The starting design is an antibody Fv that sits across a strongly acidic face of its target, a DUF4259 domain-containing protein from Bacillales. All structures and binding outcomes described here are computed predictions, and none has been measured in an experiment.

Target sequence: MGSWGKASLESDEGLDVLEALIKYVVDRESVKLKDLITHYRELGLLSEDPEEEDYLYDNTAIALAEIVCAYIENGKTKYEELSGLKEIVWETEELLELKQLVQQVLDNKGGERELYELREDDSDWMKHMENVIRILSKRI

Starting design: VH: QVQLVQSGAEVKKPGASVKVSCKAFGYNSNKGTIHWVRQAPGQGLEWVGWIMMQVSIKRYAQKFQGRVTMTRDTSISTAYMELSRLRSDDTAVYYCARSDPGSRNVLESWGQGTMVTVSS VL: DIQMTQSPSSVSASVGDRVTIACQASQYIKNKLNWYQQRPGKAPQLLIYKASNLHSGVPSRFSGSGSGTDFTLTINSLQPEDFATYYCQQGKRQSLTFGGGTKLEIK

Modelled complex:
Amino acid sequence: MGSWGKASLESDEGLDVLEALIKYVVDRESVKLKDLITHYRELGLLSEDPEEEDYLYDNTAIALAEIVCAYIENGKTKYEELSGLKEIVWETEELLELKQLVQQVLDNKGGERELYELREDDSDWMKHMENVIRILSKRI
Amino acid sequence: QVQLVQSGAEVKKPGASVKVSCKAFGYNSNKGTIHWVRQAPGQGLEWVGWIMMQVSIKRYAQKFQGRVTMTRDTSISTAYMELSRLRSDDTAVYYCARSDPGSRNVLESWGQGTMVTVSS
Amino acid sequence: DIQMTQSPSSVSASVGDRVTIACQASQYIKNKLNWYQQRPGKAPQLLIYKASNLHSGVPSRFSGSGSGTDFTLTINSLQPEDFATYYCQQGKRQSLTFGGGTKLEIK
Repeated sequence: MGSWGKASLESDEGLDVLEALIKYVVDRESVKLKDLITHYRELGLLSEDPEEEDYLYDNTAIALAEIVCAYIENGKTKYEELSGLKEIVWETEELLELKQLVQQVLDNKGGERELYELREDDSDWMKHMENVIRILSKRI
Repeated sequence: QVQLVQSGAEVKKPGASVKVSCKAFGYNSNKGTIHWVRQAPGQGLEWVGWIMMQVSIKRYAQKFQGRVTMTRDTSISTAYMELSRLRSDDTAVYYCARSDPGSRNVLESWGQGTMVTVSS
Repeated sequence: DIQMTQSPSSVSASVGDRVTIACQASQYIKNKLNWYQQRPGKAPQLLIYKASNLHSGVPSRFSGSGSGTDFTLTINSLQPEDFATYYCQQGKRQSLTFGGGTKLEIK
């Protein structure tokens, strides 16, 4: 479980999420957020069941939210491998779903979430999580 | 329903390695997570690790870290477990078990088991 | 790692009896507890997932209950085919752990 920053994209798990996105959007300039969420579920990186609490599902939700936030704020990410992806298209319903997936981690919903327990004393992580939620909320 | 078929029994000497295969058949058999669980004669179940079929993510039990390698080939829906530097207390039946993508820690389908005997 | 303690380690019972097997986690696991049955010489089979959900094809005489740290598998009206070893398993963390097993023998 290697991590070198406050973002989920700054961890081994976050890099796996990023790699899956890069592969999925090869030759695409646009992708629907709904299709991304479905794809991650098919890979086993997210669950459809909100009662499934898992370190990977939590990191996937946060990493995807971090990417979506980059598109909301800047129209792109810092990752050169994603430079061909010009937009992520969403409906408000999907942004709300993503926000709820991130919020449940910050709230430690269900109790003793592994990612929350590892990060709860890291104030930079807490501020980052709050910021991700704030940016998503701008378009809800 | 996914069915799991494992490779045949192995007899090894201490210090050798063994590689066990687990082929999945059925709908979505190339997806989900393959767990490896072993059972020494007369003993309980011991989790060895898991590997996801569609992404390069795996986790090993601490006891096996440095001696076990899990791989997979999604084109033939097959997972592999290799255990190196074998010793007599590695003698066990090695099971593979599969979980669905969204419920990784529920071991829904099990292979028939592969007996690995390590003897001097 | 989360330690899983099963009790009893073995039990003898008669056909028709009600049998209860306990499983305790060393820390909170919500409902992330699964039960497996292993008949002699066979691979384990999933019985119950997430504490109380019967797996497809499992007879209704099996039931599971509990949450948090204390869980119970109950077999109502024990049948001859139910003599086996039963294992609990936590699925809360990425590293799984099993209980030590409970061997059910028919008198």

Binder residues are marked HC (heavy chain) or LC (light chain), and unmarked residues belong to the target. Numbering runs sequentially along each chain and follows no antibody scheme.

CDR-H2 covers a hydrophobic patch formed by L43, L45 and L56. Beside it, the backbone of CDR-H3 hydrogen-bonds to S47 and Y57, while HC R104 pairs with D54. The light chain brings positive charge: LC K30, LC K32, LC K50 and LC K92 meet the acidic loop from D49 to E53, and LC R93 reaches E117.

## HC R104V + LC R93A

If we introduce HC R104V + LC R93A, we see looser predicted binding. The valine keeps the backbone hydrogen bond to Y57 but gives up the arginine's salt bridge to D54 and its packing against L56. The alanine only grazes E114, losing the bridge to E117 and the bond to the E112 backbone. Stripping positive charge from an interface with an acidic target is a plausible cause, though the cost cannot be divided between the substitutions. The starting design remains the parent.

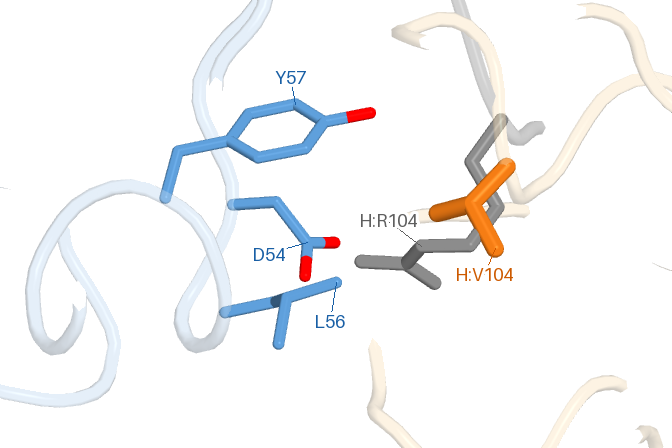
HC R104V with target D54, L56 and Y57, showing the old side chain in gray, the new one in orange and target residues in blue. Only one of the repeated predictions is pictured each time, with dashes for its possible hydrogen bonds; only those that persist from model to model count as bonds in the text.

## HC I57V

Variant HC I57V is predicted to be affinity-preserving. Isoleucine lies against both D16 and L56, whereas valine, one carbon smaller, reaches only D16. The contact with L56 from this CDR-H2 position therefore appears dispensable. With nothing gained, the parent stays.

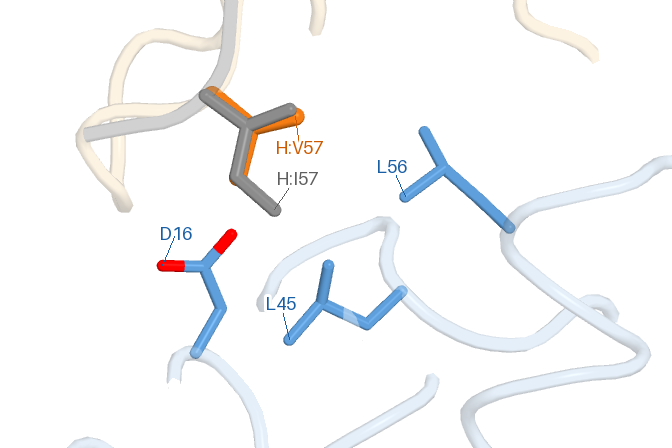
HC I57V with target D16, L45 and L56.

## HC G102R + LC R93S

With HC G102R + LC R93S, the modelled association with the target seems to deteriorate. The glycine's backbone bonds to S47 and Y57 disappear, and the arginine merely brushes Y57. The serine loses the links to E112 and E117. Either substitution could be responsible, but notice that the new arginine finds no salt bridge, even on so acidic a surface. Neither is kept.

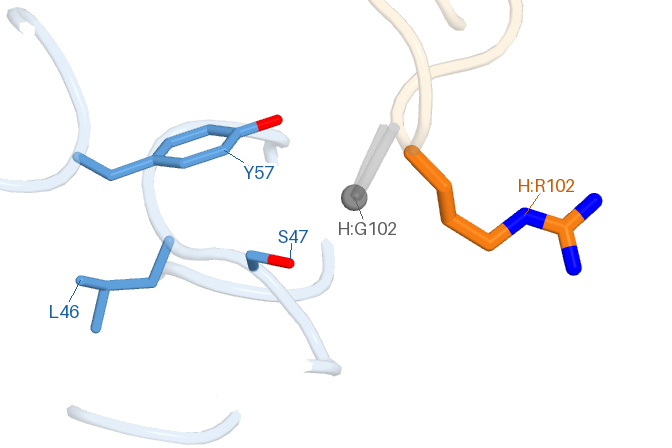
HC G102R with target L46, S47 and Y57.

## HC P101E + LC R93K

If we introduce HC P101E + LC R93K, predicted binding becomes far looser. Glutamate retains proline's backbone bond to Y57, and lysine still pairs with E117, although it lets go of E112 and E114. Elsewhere, HC R104 loses its backbone bond to Y57 and LC K92 its bridge to E53. Proline may help hold CDR-H3 in shape, and extra negative charge may be unwelcome, but this pair isolates neither effect. The parent is unchanged.

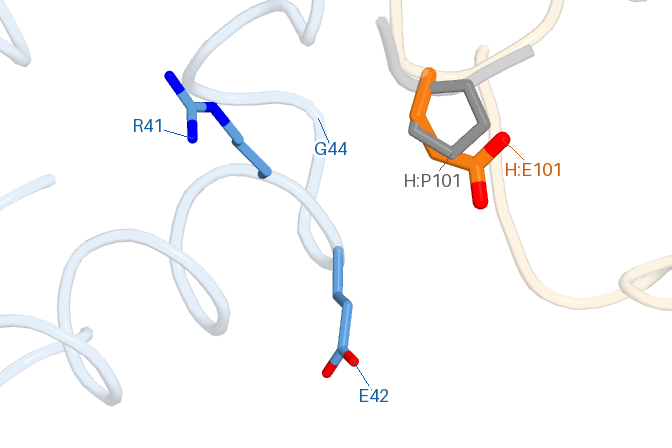
HC P101E with target R41, E42 and G44.

## HC Q54Y + HC S103R

Variant HC Q54Y + HC S103R is computed to be affinity-lowering. Tyrosine extends glutamine's contact with L43 to take in K23 and H39. The arginine, however, finds no stable partner where serine hydrogen-bonds to E52, and neighbouring HC P101 and HC G102 lose their backbone bonds to Y57. Disturbance of CDR-H3 may outweigh whatever the ring adds. The pair is dropped.

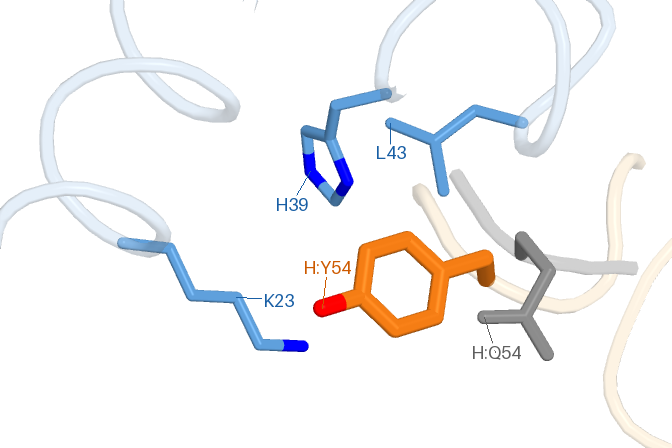
HC Q54Y with target K23, H39 and L43.

## HC V55L

With HC V55L, the predicted association seems to hold. Valine touches L43 and L45, while leucine keeps only L45, and nearby HC W50 comes away from L56. This part of the hydrophobic patch apparently accepts either aliphatic side chain. The parent keeps its valine.

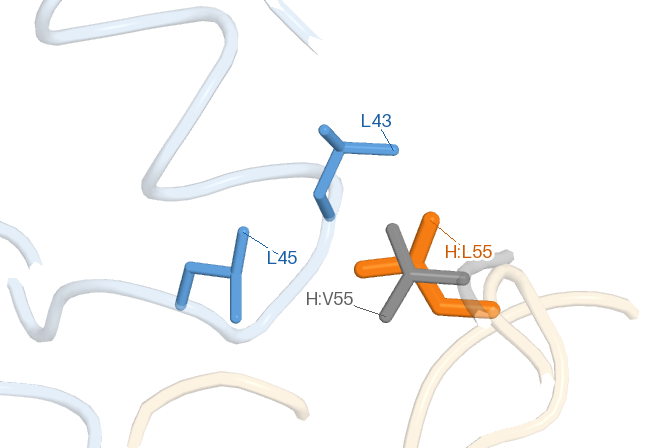
HC V55L with target L43 and L45.

## HC G102D

If we introduce HC G102D, we see looser binding in the prediction. Aspartate preserves the backbone bond to S47, loses the one to Y57, and places its carboxylate close to E48. Repulsion between like charges is a likely cost, and the loop may also need the backbone freedom that glycine allows. The substitution is not carried forward.

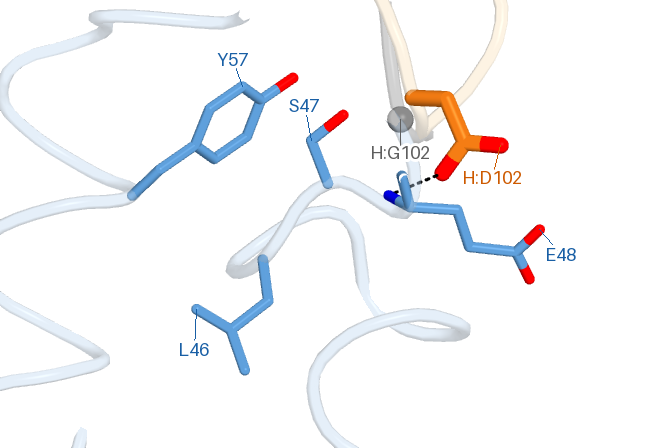
HC G102D with target L46, S47, E48 and Y57.

## LC R93N

Variant LC R93N is modelled as affinity-preserving. Asparagine gives up the E117 salt bridge and the E112 backbone bond and scarcely reaches E114, while LC K32 gains a bridge to E53 that may compensate. A convincing salt bridge can thus be expendable. This suggests that the earlier losses involving LC R93 owe more to the accompanying CDR-H3 substitutions, although its replacements there were different. The parent stays as it is.

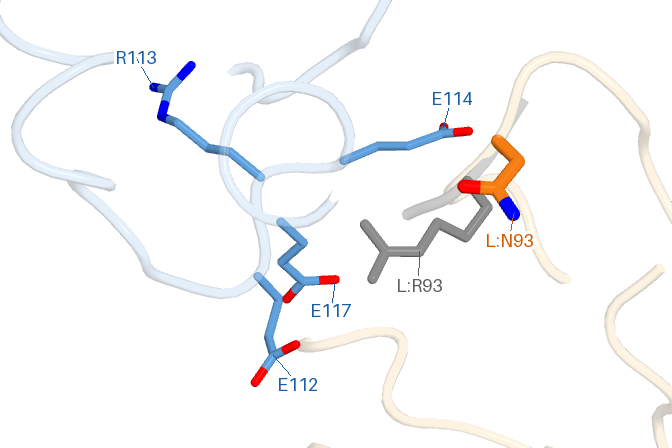
LC R93N with target E112, R113, E114 and E117.

## HC M52F

With HC M52F, the computed association seems to deteriorate. Methionine rests on G44 and L45, and phenylalanine adds L43 and L56. Meanwhile, CDR-H3 loses hydrogen bonds from HC G102 to S47, HC S103 to E52 and HC R104 to Y57. The rigid ring may win its extra packing by displacing the adjacent loop, so it pays to look beyond the substituted residue. The variant is set aside.

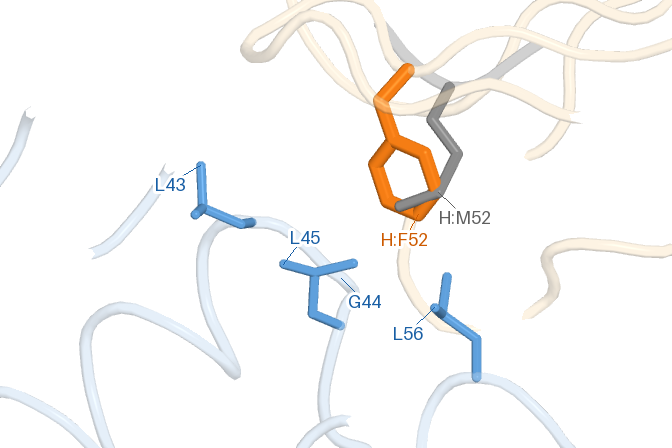
HC M52F with target L43, G44, L45 and L56.

## LC K32Y

If we introduce LC K32Y, we see tighter predicted binding. Lysine at this CDR-L1 position bonds to the E51 backbone and forms a salt bridge with E52. Tyrosine gives up the bridge, but hydrogen-bonds to the backbones of both E51 and E53 and lies against E53. LC Y28 also gains a bond to the G110 backbone, while HC S103 parts from E52 and LC K30 from E51. Exposed salt bridges compete with water, so a ring that combines packing with backbone recognition may be worth more here. This variant becomes the parent.

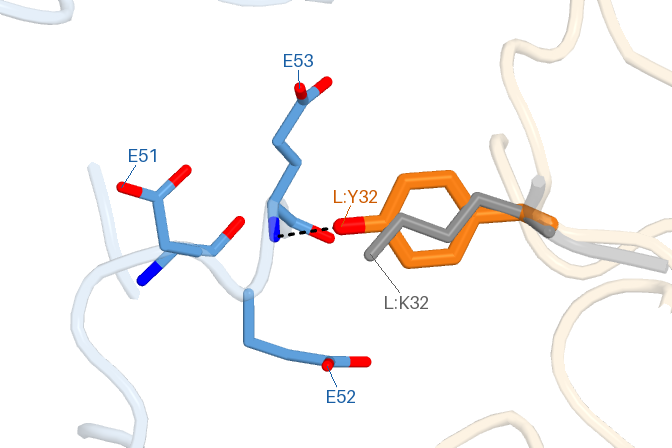
LC K32Y with target E51, E52 and E53.

## HC S29A

Variant HC S29A is predicted to preserve affinity. Neither serine nor alanine at this CDR-H1 position makes lasting contact with the target, and the other contacts are unchanged. The substitution is not taken up.

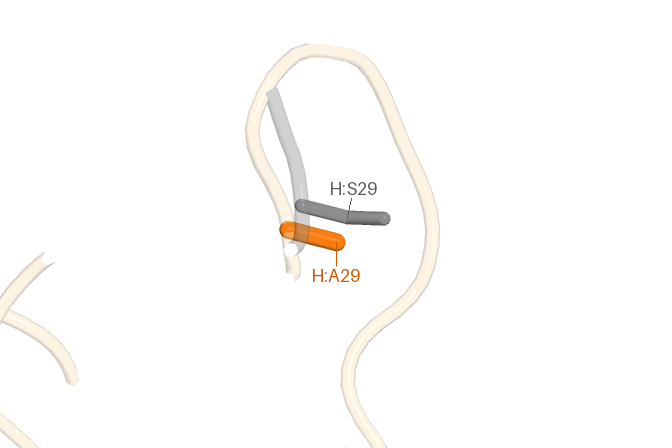
HC S29A, with no target residue near enough to be drawn.

## HC Q54L

With HC Q54L, the modelled association seems to improve. Both glutamine and leucine sit against L43, so the contacts alone do not explain the gain. A reasonable inference is that a nonpolar side chain suits this neighbour better than an amide, which must shed water to pack. HC Q54L joins LC K32Y in the parent.

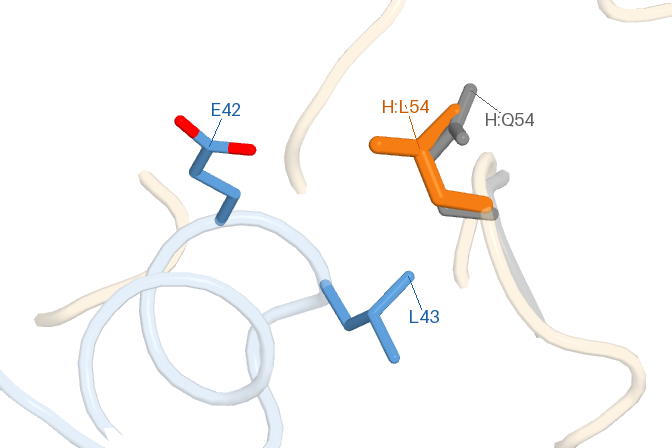
HC Q54L with target E42 and L43.

## HC G102D on the updated parent

If we introduce HC G102D into this parent, predicted binding is again looser. Aspartate now touches E48 and hydrogen-bonds to its backbone, but the like charges remain close and glycine's bond to Y57 is again lost. LC Y28 and LC K92 also lose hold of G111. The same outcome in a second background strengthens the case for glycine, which is retained.

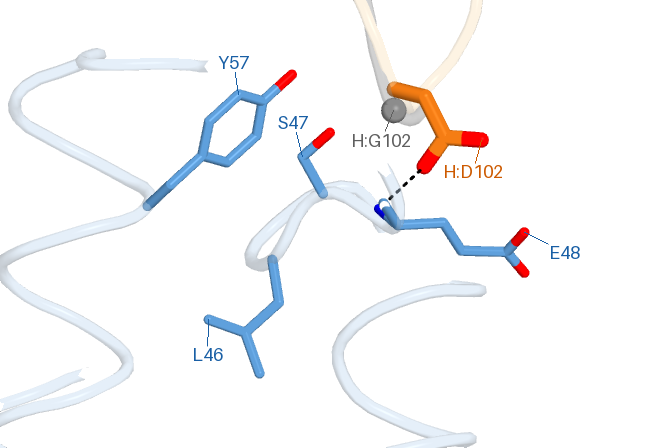
HC G102D with target L46, S47, E48 and Y57.

## HC M52I + LC K30N

Variant HC M52I + LC K30N is computed to be affinity-enhancing. Isoleucine trades methionine's packing on G44 and L45 for glancing contact with these residues, L43 and L56. In the parent, LC K30 pairs with E53 and rests on G110, whereas asparagine hydrogen-bonds to the G110 backbone. Elsewhere, HC R104 gains packing against Y57 and LC R93 loses a bridge to E112. A compact residue at HC 52 may let CDR-H3 settle, or the new backbone bond may help, but neither substitution is tested alone. Both enter the parent.

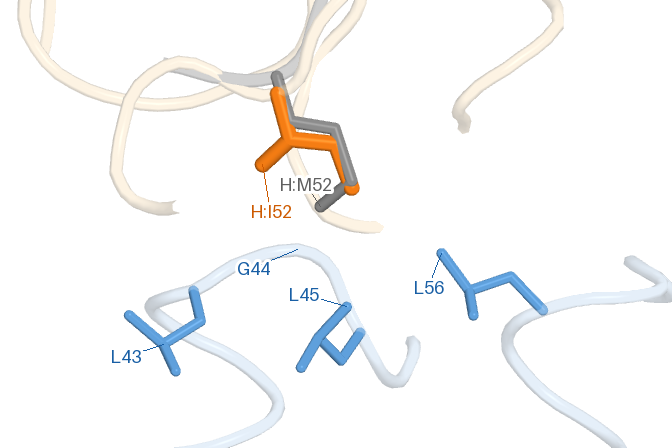
HC M52I with target L43, G44, L45 and L56.

## HC R104Y + LC R93N

With HC R104Y + LC R93N, the predicted association seems to deteriorate sharply. The variant cannot be placed reliably on the target, so its new contacts are unknown. In the parent, HC R104 pairs with D54, hydrogen-bonds to G44 and Y57, and lies against L56 and Y57, while LC R93 engages E112 and E114. Because LC R93N alone is tolerated in the starting design, suspicion falls on the loss of HC R104, though the background has since changed. Neither substitution is kept.

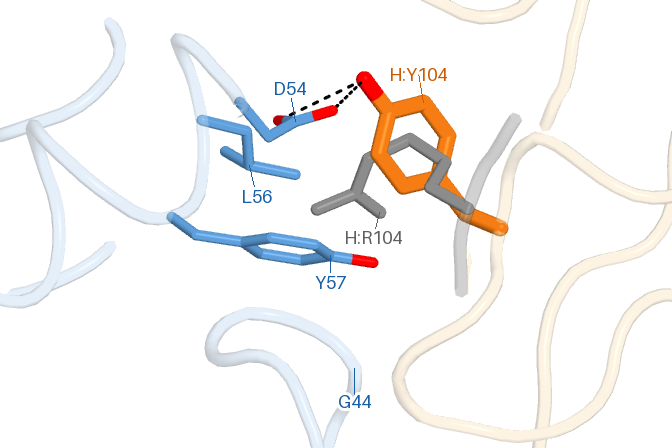
HC R104Y with target G44, D54, L56 and Y57.

## The resulting design and what the target favors

The best design overall carries HC M52I + HC Q54L + LC K30N + LC K32Y. It is predicted to bind far better than the starting design, and its interface is modelled with confidence.

Final design: VH: QVQLVQSGAEVKKPGASVKVSCKAFGYNSNKGTIHWVRQAPGQGLEWVGWIIMLVSIKRYAQKFQGRVTMTRDTSISTAYMELSRLRSDDTAVYYCARSDPGSRNVLESWGQGTMVTVSS VL: DIQMTQSPSSVSASVGDRVTIACQASQYINNYLNWYQQRPGKAPQLLIYKASNLHSGVPSRFSGSGSGTDFTLTINSLQPEDFATYYCQQGKRQSLTFGGGTKLEIK

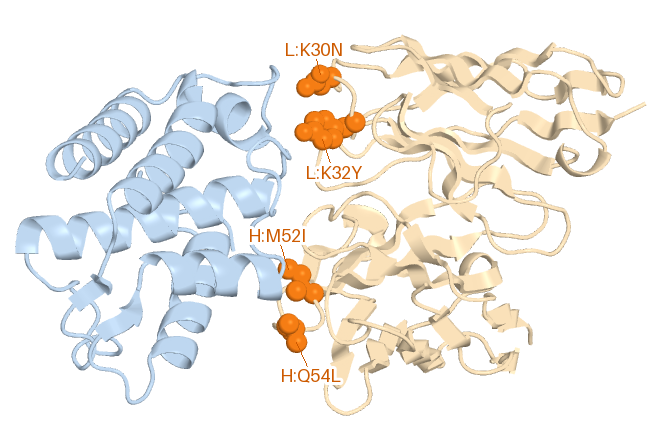
The whole final complex, with the target in pale blue, the binder in pale orange and side chains that differ from the start as orange spheres.

The predictions favor a CDR-H3 whose backbone stays against S47 and Y57, with glycine at HC 102 and an arginine at HC 104 reaching D54. Proline at HC 101 and serine at HC 103 also look worth keeping, although the evidence for them, as for the arginine, comes from paired substitutions.

Over L43 and L45, they favor moderately sized aliphatic side chains: leucine at HC 54, valine or leucine at HC 55, and isoleucine or valine at HC 57. On the light chain, they favor tyrosine at LC 32, bonding to the backbone of the acidic loop. Isoleucine at HC 52 and asparagine at LC 30 are supported as a pair. Salt bridges from LC K50 to E52, LC K92 to E53 and HC R59 to E13 complete the modelled interface but are untested, while LC 93 can tolerate losing its charge.

The predictions argue against acidic residues at the tip of CDR-H3, especially beside E48, against a bulky ring at HC 52, and against adding arginines simply because the target is acidic. They favor packing and backbone hydrogen bonds added around CDR-H3 while its hold on the target stays intact.